Designing a nanobody against CheD

The target is a probable chemoreceptor glutamine deamidase, CheD, from an unclassified member of the Candidatus Altiarchaeales. The sequence used may be just one domain of the protein.

Target sequence: MPKKITIGMAEFRIVHNPCILEILGLGSCIAICLYDRKNRIAAMAHSMLPDSRNSAPGINPLRFVDKTVDAMLSSMNALGCKNRDIRAKICGGAEIFHNVPKLSDIGRQNIKAVRKKLRSKGIKIIAEDVGGSEGRSIWFDTETGDVVISKIHKPTITI

Starting nanobody: QVQLQESGGGLVQAGGSLRLSCKASGISLSLAMVTWYRQAPGKERELVALITMFGDIITVDSVKGRFTISRDNVQNTVYLEMNNLKPEDTAVYYCNAFDYLTFESYWGQGTQVTVSS

Modelled complex:
Amino acid sequence: MPKKITIGMAEFRIVHNPCILEILGLGSCIAICLYDRKNRIAAMAHSMLPDSRNSAPGINPLRFVDKTVDAMLSSMNALGCKNRDIRAKICGGAEIFHNVPKLSDIGRQNIKAVRKKLRSKGIKIIAEDVGGSEGRSIWFDTETGDVVISKIHKPTITI
Amino acid sequence: QVQLQESGGGLVQAGGSLRLSCKASGISLSLAMVTWYRQAPGKERELVALITMFGDIITVDSVKGRFTISRDNVQNTVYLEMNNLKPEDTAVYYCNAFDYLTFESYWGQGTQVTVSS
């Protein structure tokens, strides 16, 4: 059985050996799955907020999509991965807080931020399951590159 | 002012063991990615092992099973335990710390490891 690692908010994990990286209960946050098949290096992050430009000093930068992608890429590049060889899958960004106007757009902002950041780094997004109004749980299989997605009361999908 | 200090290098016979230390001041290694590199004479610097702030460990195939990286957050020190040493492990070993809070990178001065046959 492959090892399974649960990823918490503002956290990312990077692995070389086969395992299952999971995020449970993903709402407006974004899951970023990066895979370099040539080097067999995978990373997955659970990021909460779209960008760090408006954050106060001293705030954990891994809460923000832009800094999280930078940290993931710094780690993968140290291991010899080149951006052109890295492929991304993204999940999440649901609109959960319909009745709270200032919070209702965070999911959409996270989707926009991760697309912009990955494009600026030359990382191709090859699959997505983003938006909507439902939470997700996801499992990233680092051996195959598959991402399995569960939404409550719906059959699972694989991207 | 950030400083990294490697120690624990030396001369050892093939099959022997050494433990390298990378002690930091001015940053917390618990909030860093710490990487051991080595550079043999006439060769490019190469990654040996790394440990992330979240505890992920990656070790290159040439030393897998022989070298172990670990972190002691109380001592603010990262170790490289090197077992079953071979002459081809002879190199200057460097630690690098990438601080996830500031995105700044720091290097130690290096420690020489020499493995005699």

The site on the target combines strand residues A10 to H16, loop residues I59 and N60, and helical residues between P61 and L79. Numbering runs sequentially along each chain and follows no antibody scheme.

All the structures and outcomes here come from a prediction model, and real binding may differ. Each trial mutates the best design so far, which we call the parent, and is compared with it.

Trial 1. We begin with D56G+F103V, in CDR2 and CDR3, and computed binding goes down. In the parent, D56 makes a salt bridge to target R13 and a hydrogen bond to the backbone of I14, while F103 rests on target P61, K67, D70 and A71. The variant docks differently, with G56 grazing target L24 and V103 against M48, L49 and I106. Either mutation could be responsible.

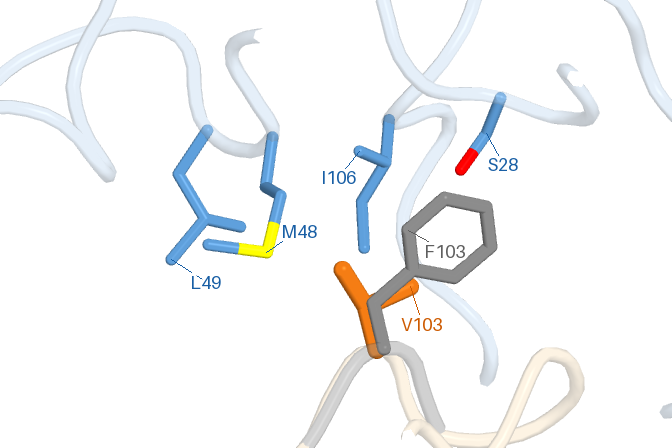
F103V near target S28, M48, L49 and I106, with the old binder overlaid on the new pose; in all close-ups the old side chain is gray, the new one orange and the target's residues blue. Each close-up shows one of several predicted models, with close polar atoms joined by dashes; the text counts only contacts that most of the models share.

Trial 2. L101D, in CDR3, ranks worse. Leucine and aspartate both only brush target P61, so the contacts do not explain the drop.

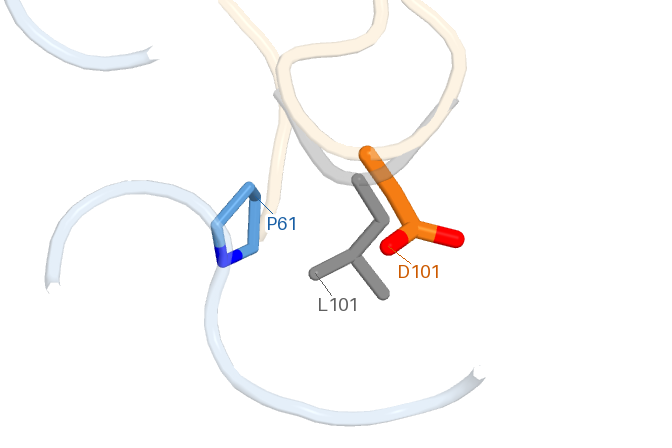
L101D beside target P61.

Trial 3. With T52M+D56S, both in CDR2, the design underperforms badly in silico, and the model finds no reliable pose. The parent's T52 just reaches target I14. Serine at 56 lacks the charge to pair with target R13, a plausible cost, but the longer methionine at 52 may also interfere.

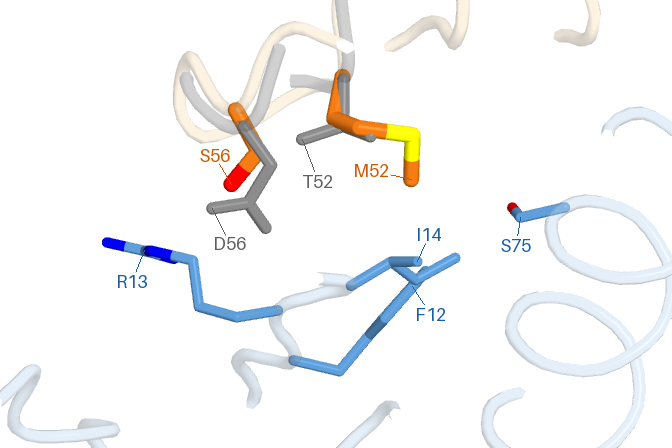
T52M+D56S with target F12, R13, I14 and S75.

Trial 4. Next is F98Y, in CDR3, which ranks worse. The ring still lies against target S74, and the added hydroxyl makes a hydrogen bond to it. One possible reading is that this bond does not repay the cost of taking a polar group out of water.

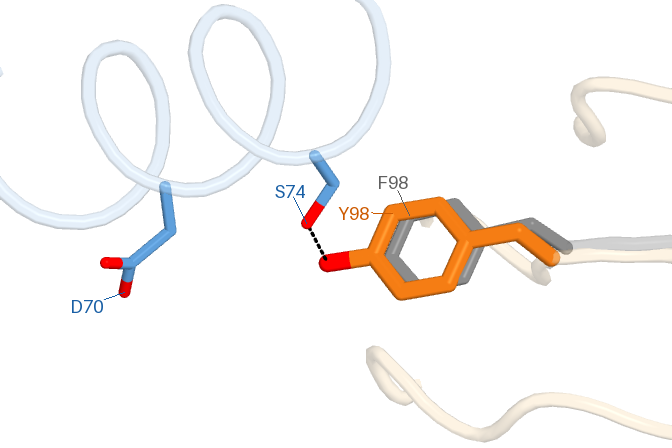
F98Y with target D70 and S74.

Trial 5. F103S, in CDR3, outperforms the parent in silico and takes its place. The ring that spanned target P61, K67, D70 and A71 gives way to a small side chain that touches D70 and hydrogen bonds to it. A hydroxyl suits a carboxylate, and the freed space may let the nanobody settle differently. Binder M33 now reaches target S74, L47 reaches A78, and F98 reaches D70. In exchange, binder I58 leaves target H16, and Y100 loses both its contact with F12 and its hydrogen bond to S75.

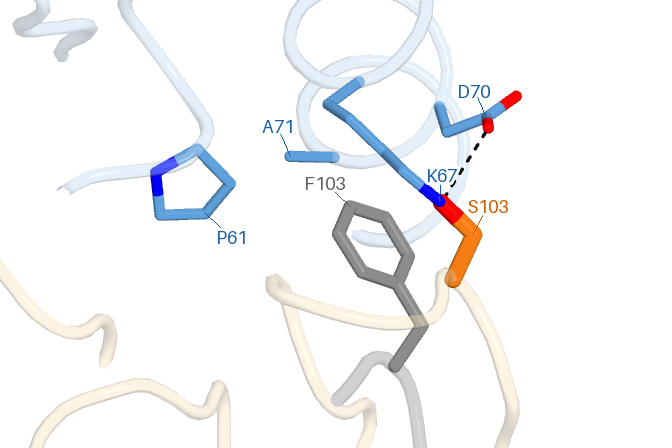
F103S with target P61, K67, D70 and A71.

Trial 6. When we make F54K, in CDR2, computed binding goes up, and the mutation is carried forward. Phenylalanine lay against target E11, F12 and L62. Lysine runs alongside E11 and R13 and forms a salt bridge with E11, probably a better match for that acidic side chain. Nonpolar contact is made up elsewhere, as binder M53 picks up target L62 and Y100 regains F12.

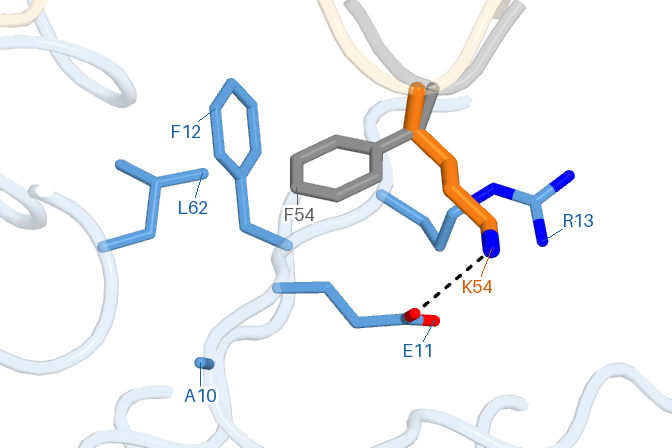
F54K with target A10, E11, F12, R13 and L62.

Trial 7. Y100F, in CDR3, ranks far worse. Tyrosine sits among target F12, P61, L62 and A71. Phenylalanine keeps all but L62, and binder F98 slips off target A71. The hydroxyl may help seat the ring, but it makes no hydrogen bond to the target in this parent, and the contacts hardly account for so large a fall.

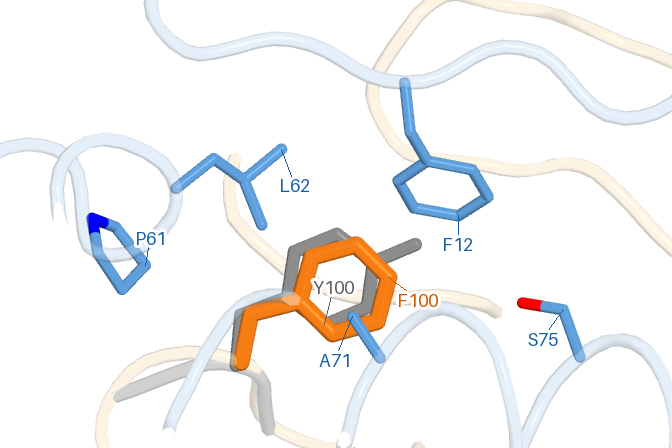
Y100F with target F12, P61, L62, A71 and S75.

Trial 8. K54Y+S103D changes CDR2 and CDR3 together, and computed binding drops sharply, leaving no trustworthy pose. Tyrosine cannot keep the salt bridge to target E11, and aspartate puts a negative charge where serine bonded to the acidic target D70. Repulsion is a reasonable suspect, but we cannot separate the two effects.

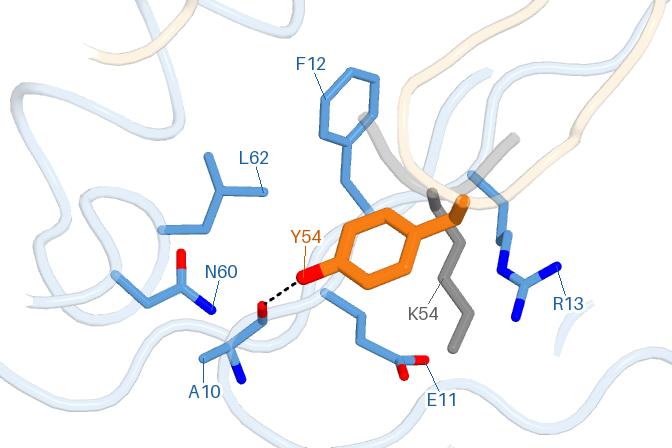
K54Y with target A10, E11, F12, R13, N60 and L62.

Trial 9. Y100W, in CDR3, underperforms by a wide margin in silico. The model cannot place this variant with confidence. The larger indole may not fit where tyrosine lies between target F12, P61, L62 and A71. Since phenylalanine also fares poorly, an aromatic ring alone seems insufficient.

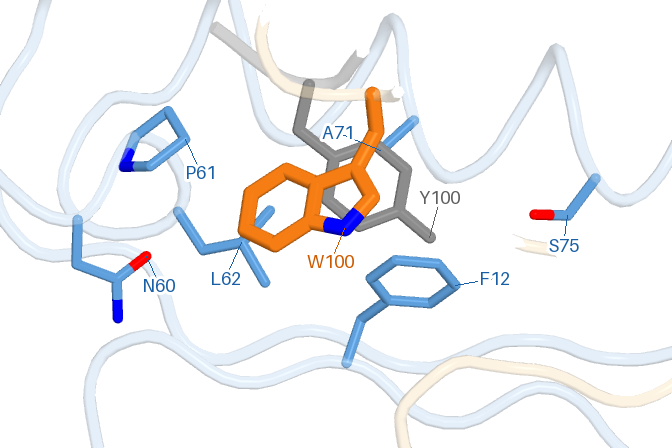
Y100W with target F12, N60, P61, L62, A71 and S75.

Trial 10. For I58K, in CDR2, computed binding goes down. Isoleucine touches target I14 and L79, whereas lysine keeps L79 and trades I14 for H16. Binder L47 also loses target A78, and F98 loses A71. A charged group is probably a poor partner for this largely hydrophobic patch.

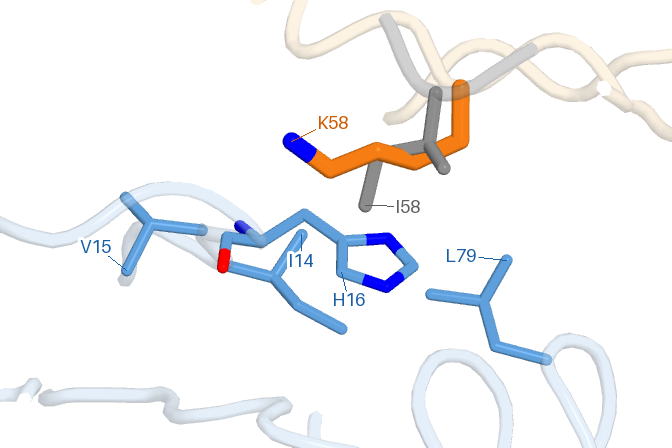
I58K with target I14, V15, H16 and L79.

Trial 11. L50P, in CDR2, ranks much worse. Proline still meets target L79, as leucine does, while binder I58 gains target V15 and M33 loses S74. These modest shifts say little about the size of the drop. Proline removes a backbone NH and restricts the chain, so it may disturb the nanobody's own strand.

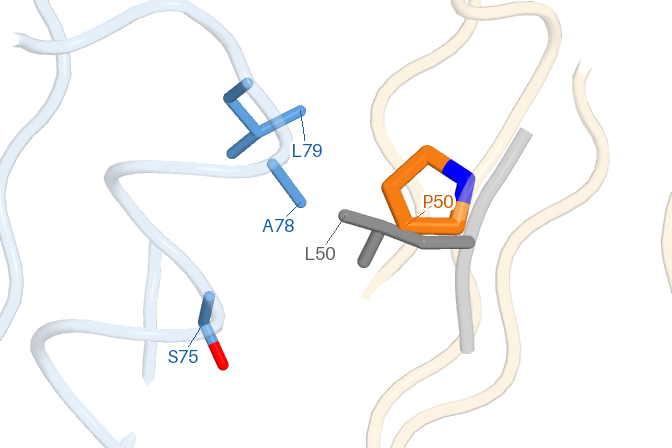
L50P with target S75, A78 and L79.

Trial 12. We pair L50Y in CDR2 with L101F in CDR3, and computed binding falls steeply. Y50 adds target A78 to the contact with L79, but binder L47 loses A78, and D56 and I58 both stop packing against target I14. At 101, the contact moves from target P61 to P57, while a backbone hydrogen bond to K67 survives. The ring at 50 may crowd its neighbors, though either mutation could contribute.

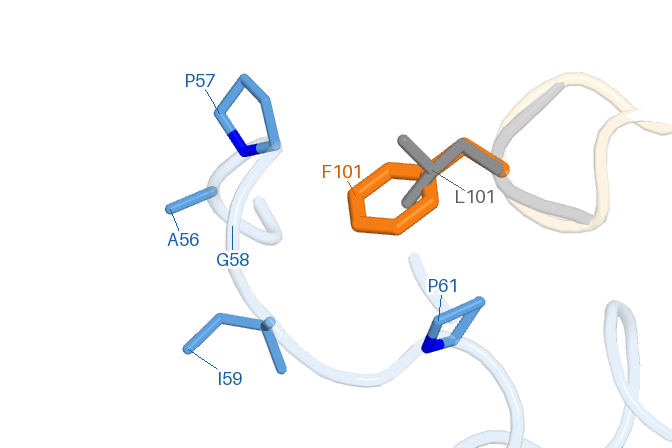
L101F with target A56, P57, G58, I59 and P61.

Trial 13. L50R+I58V, both in CDR2, ranks far below the parent and yields no dependable pose. The original side chains both touch target L79, and I58 also covers I14. Arginine brings charge to this nonpolar surface while valine offers less to cover it, and either might do the harm.

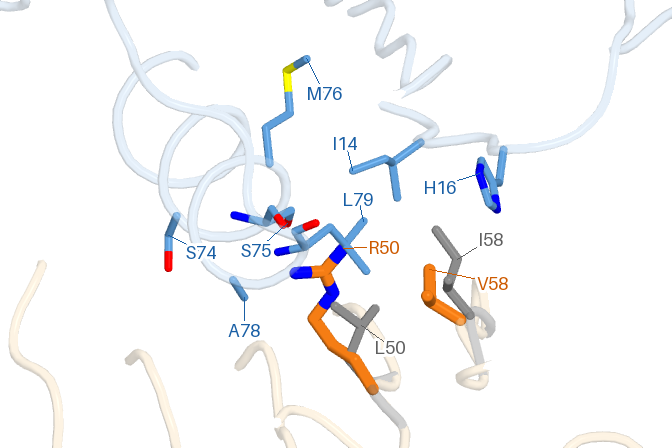
L50R+I58V, overlaid on the earlier design's pose, with target I14, H16, S74, S75, M76, A78 and L79.

Trial 14. The combination L50F+F98Y, in CDR2 and CDR3, underperforms heavily in silico. F50 reaches target I14 and A78 as well as L79. Y98 keeps target A71 and S74 but leaves D70, and binder S103 no longer packs against D70. F98Y alone ranked worse in an earlier parent, so we cannot simply blame L50F, but its extra contacts do not rescue the pair.

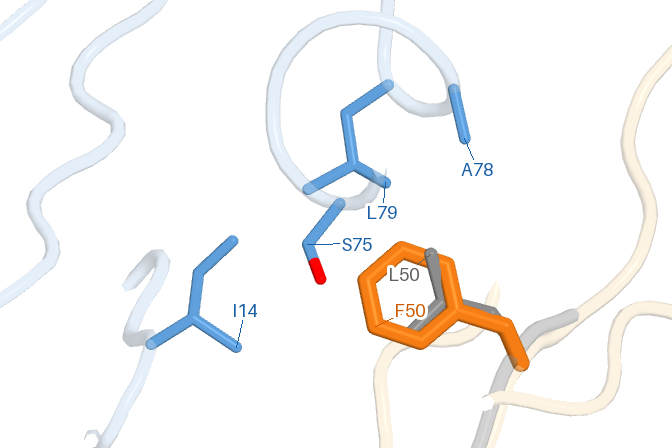
L50F with target I14, S75, A78 and L79.

Trial 15. F98W, in CDR3, sends computed binding down. Tryptophan keeps the contacts with target D70, A71 and S74 and adds a hydrogen bond to S74. Binder S103, however, loses its hold on D70, hydrogen bond included. As with tyrosine, a larger ring that bonds to S74 seems to cost more than it brings.

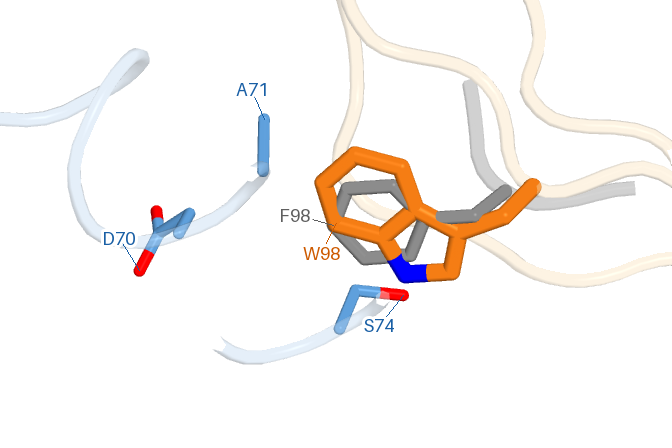
F98W with target D70, A71 and S74.

Trial 16. M33T+I58F, in CDR1 and CDR2, ranks better and becomes the parent. Methionine touched target S74 and S75, while the shorter threonine keeps S75 and hydrogen bonds to it, hydroxyl to serine. F58 extends isoleucine's contact with target I14 and L79 to V15 and H16, a broad surface suited to a flat ring. Binder T52 gains target F12 and M53 gains E11, although L47 loses A78. Both mutations look useful, but neither is tested alone.

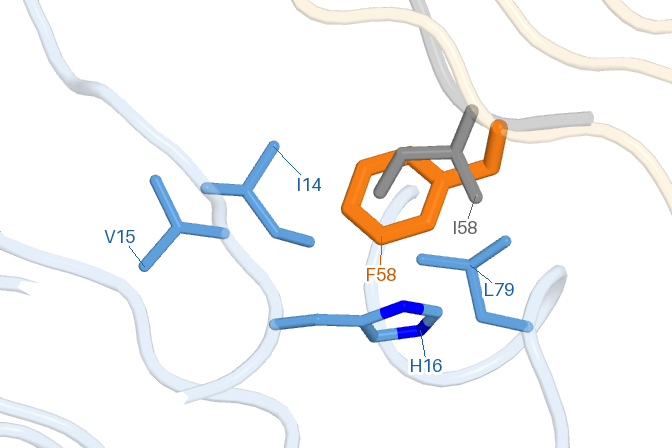
I58F with target I14, V15, H16 and L79.

Trial 17. With Y100R, in CDR3, computed binding goes far down, and no convincing pose emerges. Tyrosine's neighbors on the target, F12, P61, L62 and A71, are all nonpolar. A flexible, charged side chain probably matches neither their chemistry nor the shape of the space between them.

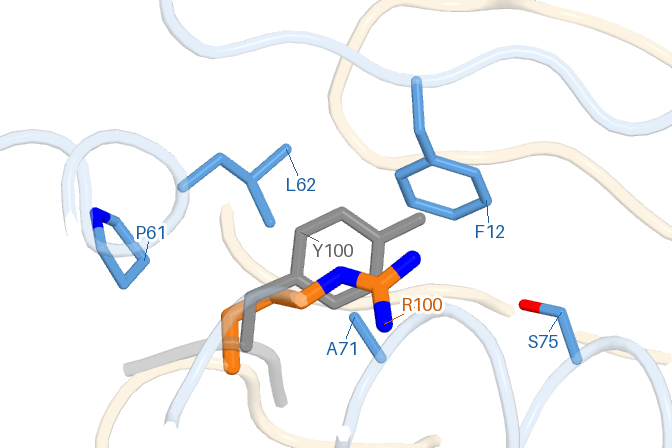
Y100R with target F12, P61, L62, A71 and S75.

The best design overall comes from trial 16 and carries M33T+F54K+I58F+F103S. It ranks far better than the starting nanobody, and its interface is predicted with confidence.

Final nanobody: QVQLQESGGGLVQAGGSLRLSCKASGISLSLATVTWYRQAPGKERELVALITMKGDIFTVDSVKGRFTISRDNVQNTVYLEMNNLKPEDTAVYYCNAFDYLTSESYWGQGTQVTVSS

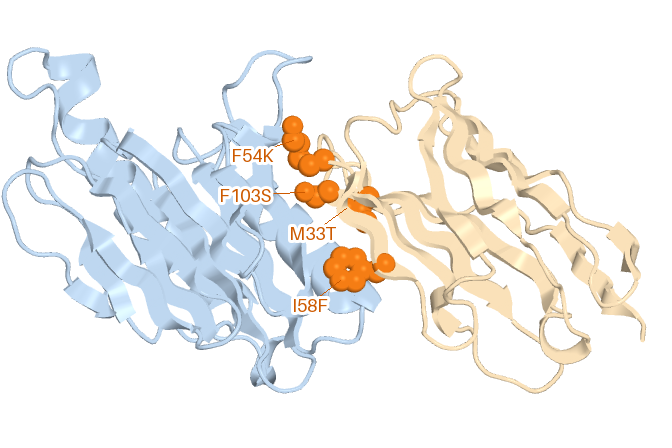
The whole final complex, with the target pale blue, the binder pale orange and the side chains that differ from the start as orange spheres.

So what does this target want from a binder? Along its strand, the predictions favor complementary charges, with binder K54 against target E11 and D56 against R13. D56 also bonds to the backbone of target I14, although it is only ever replaced alongside another mutation.

On the nonpolar surfaces, they favor well-fitted hydrophobic or aromatic side chains. Binder L47, L50 and F58 cover target L79, and F58 reaches across I14, V15 and H16. Binder Y100 sits among target F12, P61, L62 and A71, and all three replacements rank far worse. Beside it, binder L101 rests on target P61.

At the polar residues of the helix, the favored design uses small hydroxyl side chains, binder S103 for target D70 and T33 for target S75, with F98 lying over D70, A71 and S74.

The predictions argue against charge at binder positions 58, 100 and 101, proline at 50, and larger rings at 98, even when these add a hydrogen bond. Less certainly, because the evidence comes from paired mutations, they also disfavor aromatic or charged residues at 50 and an acid at 103, facing the target's D70.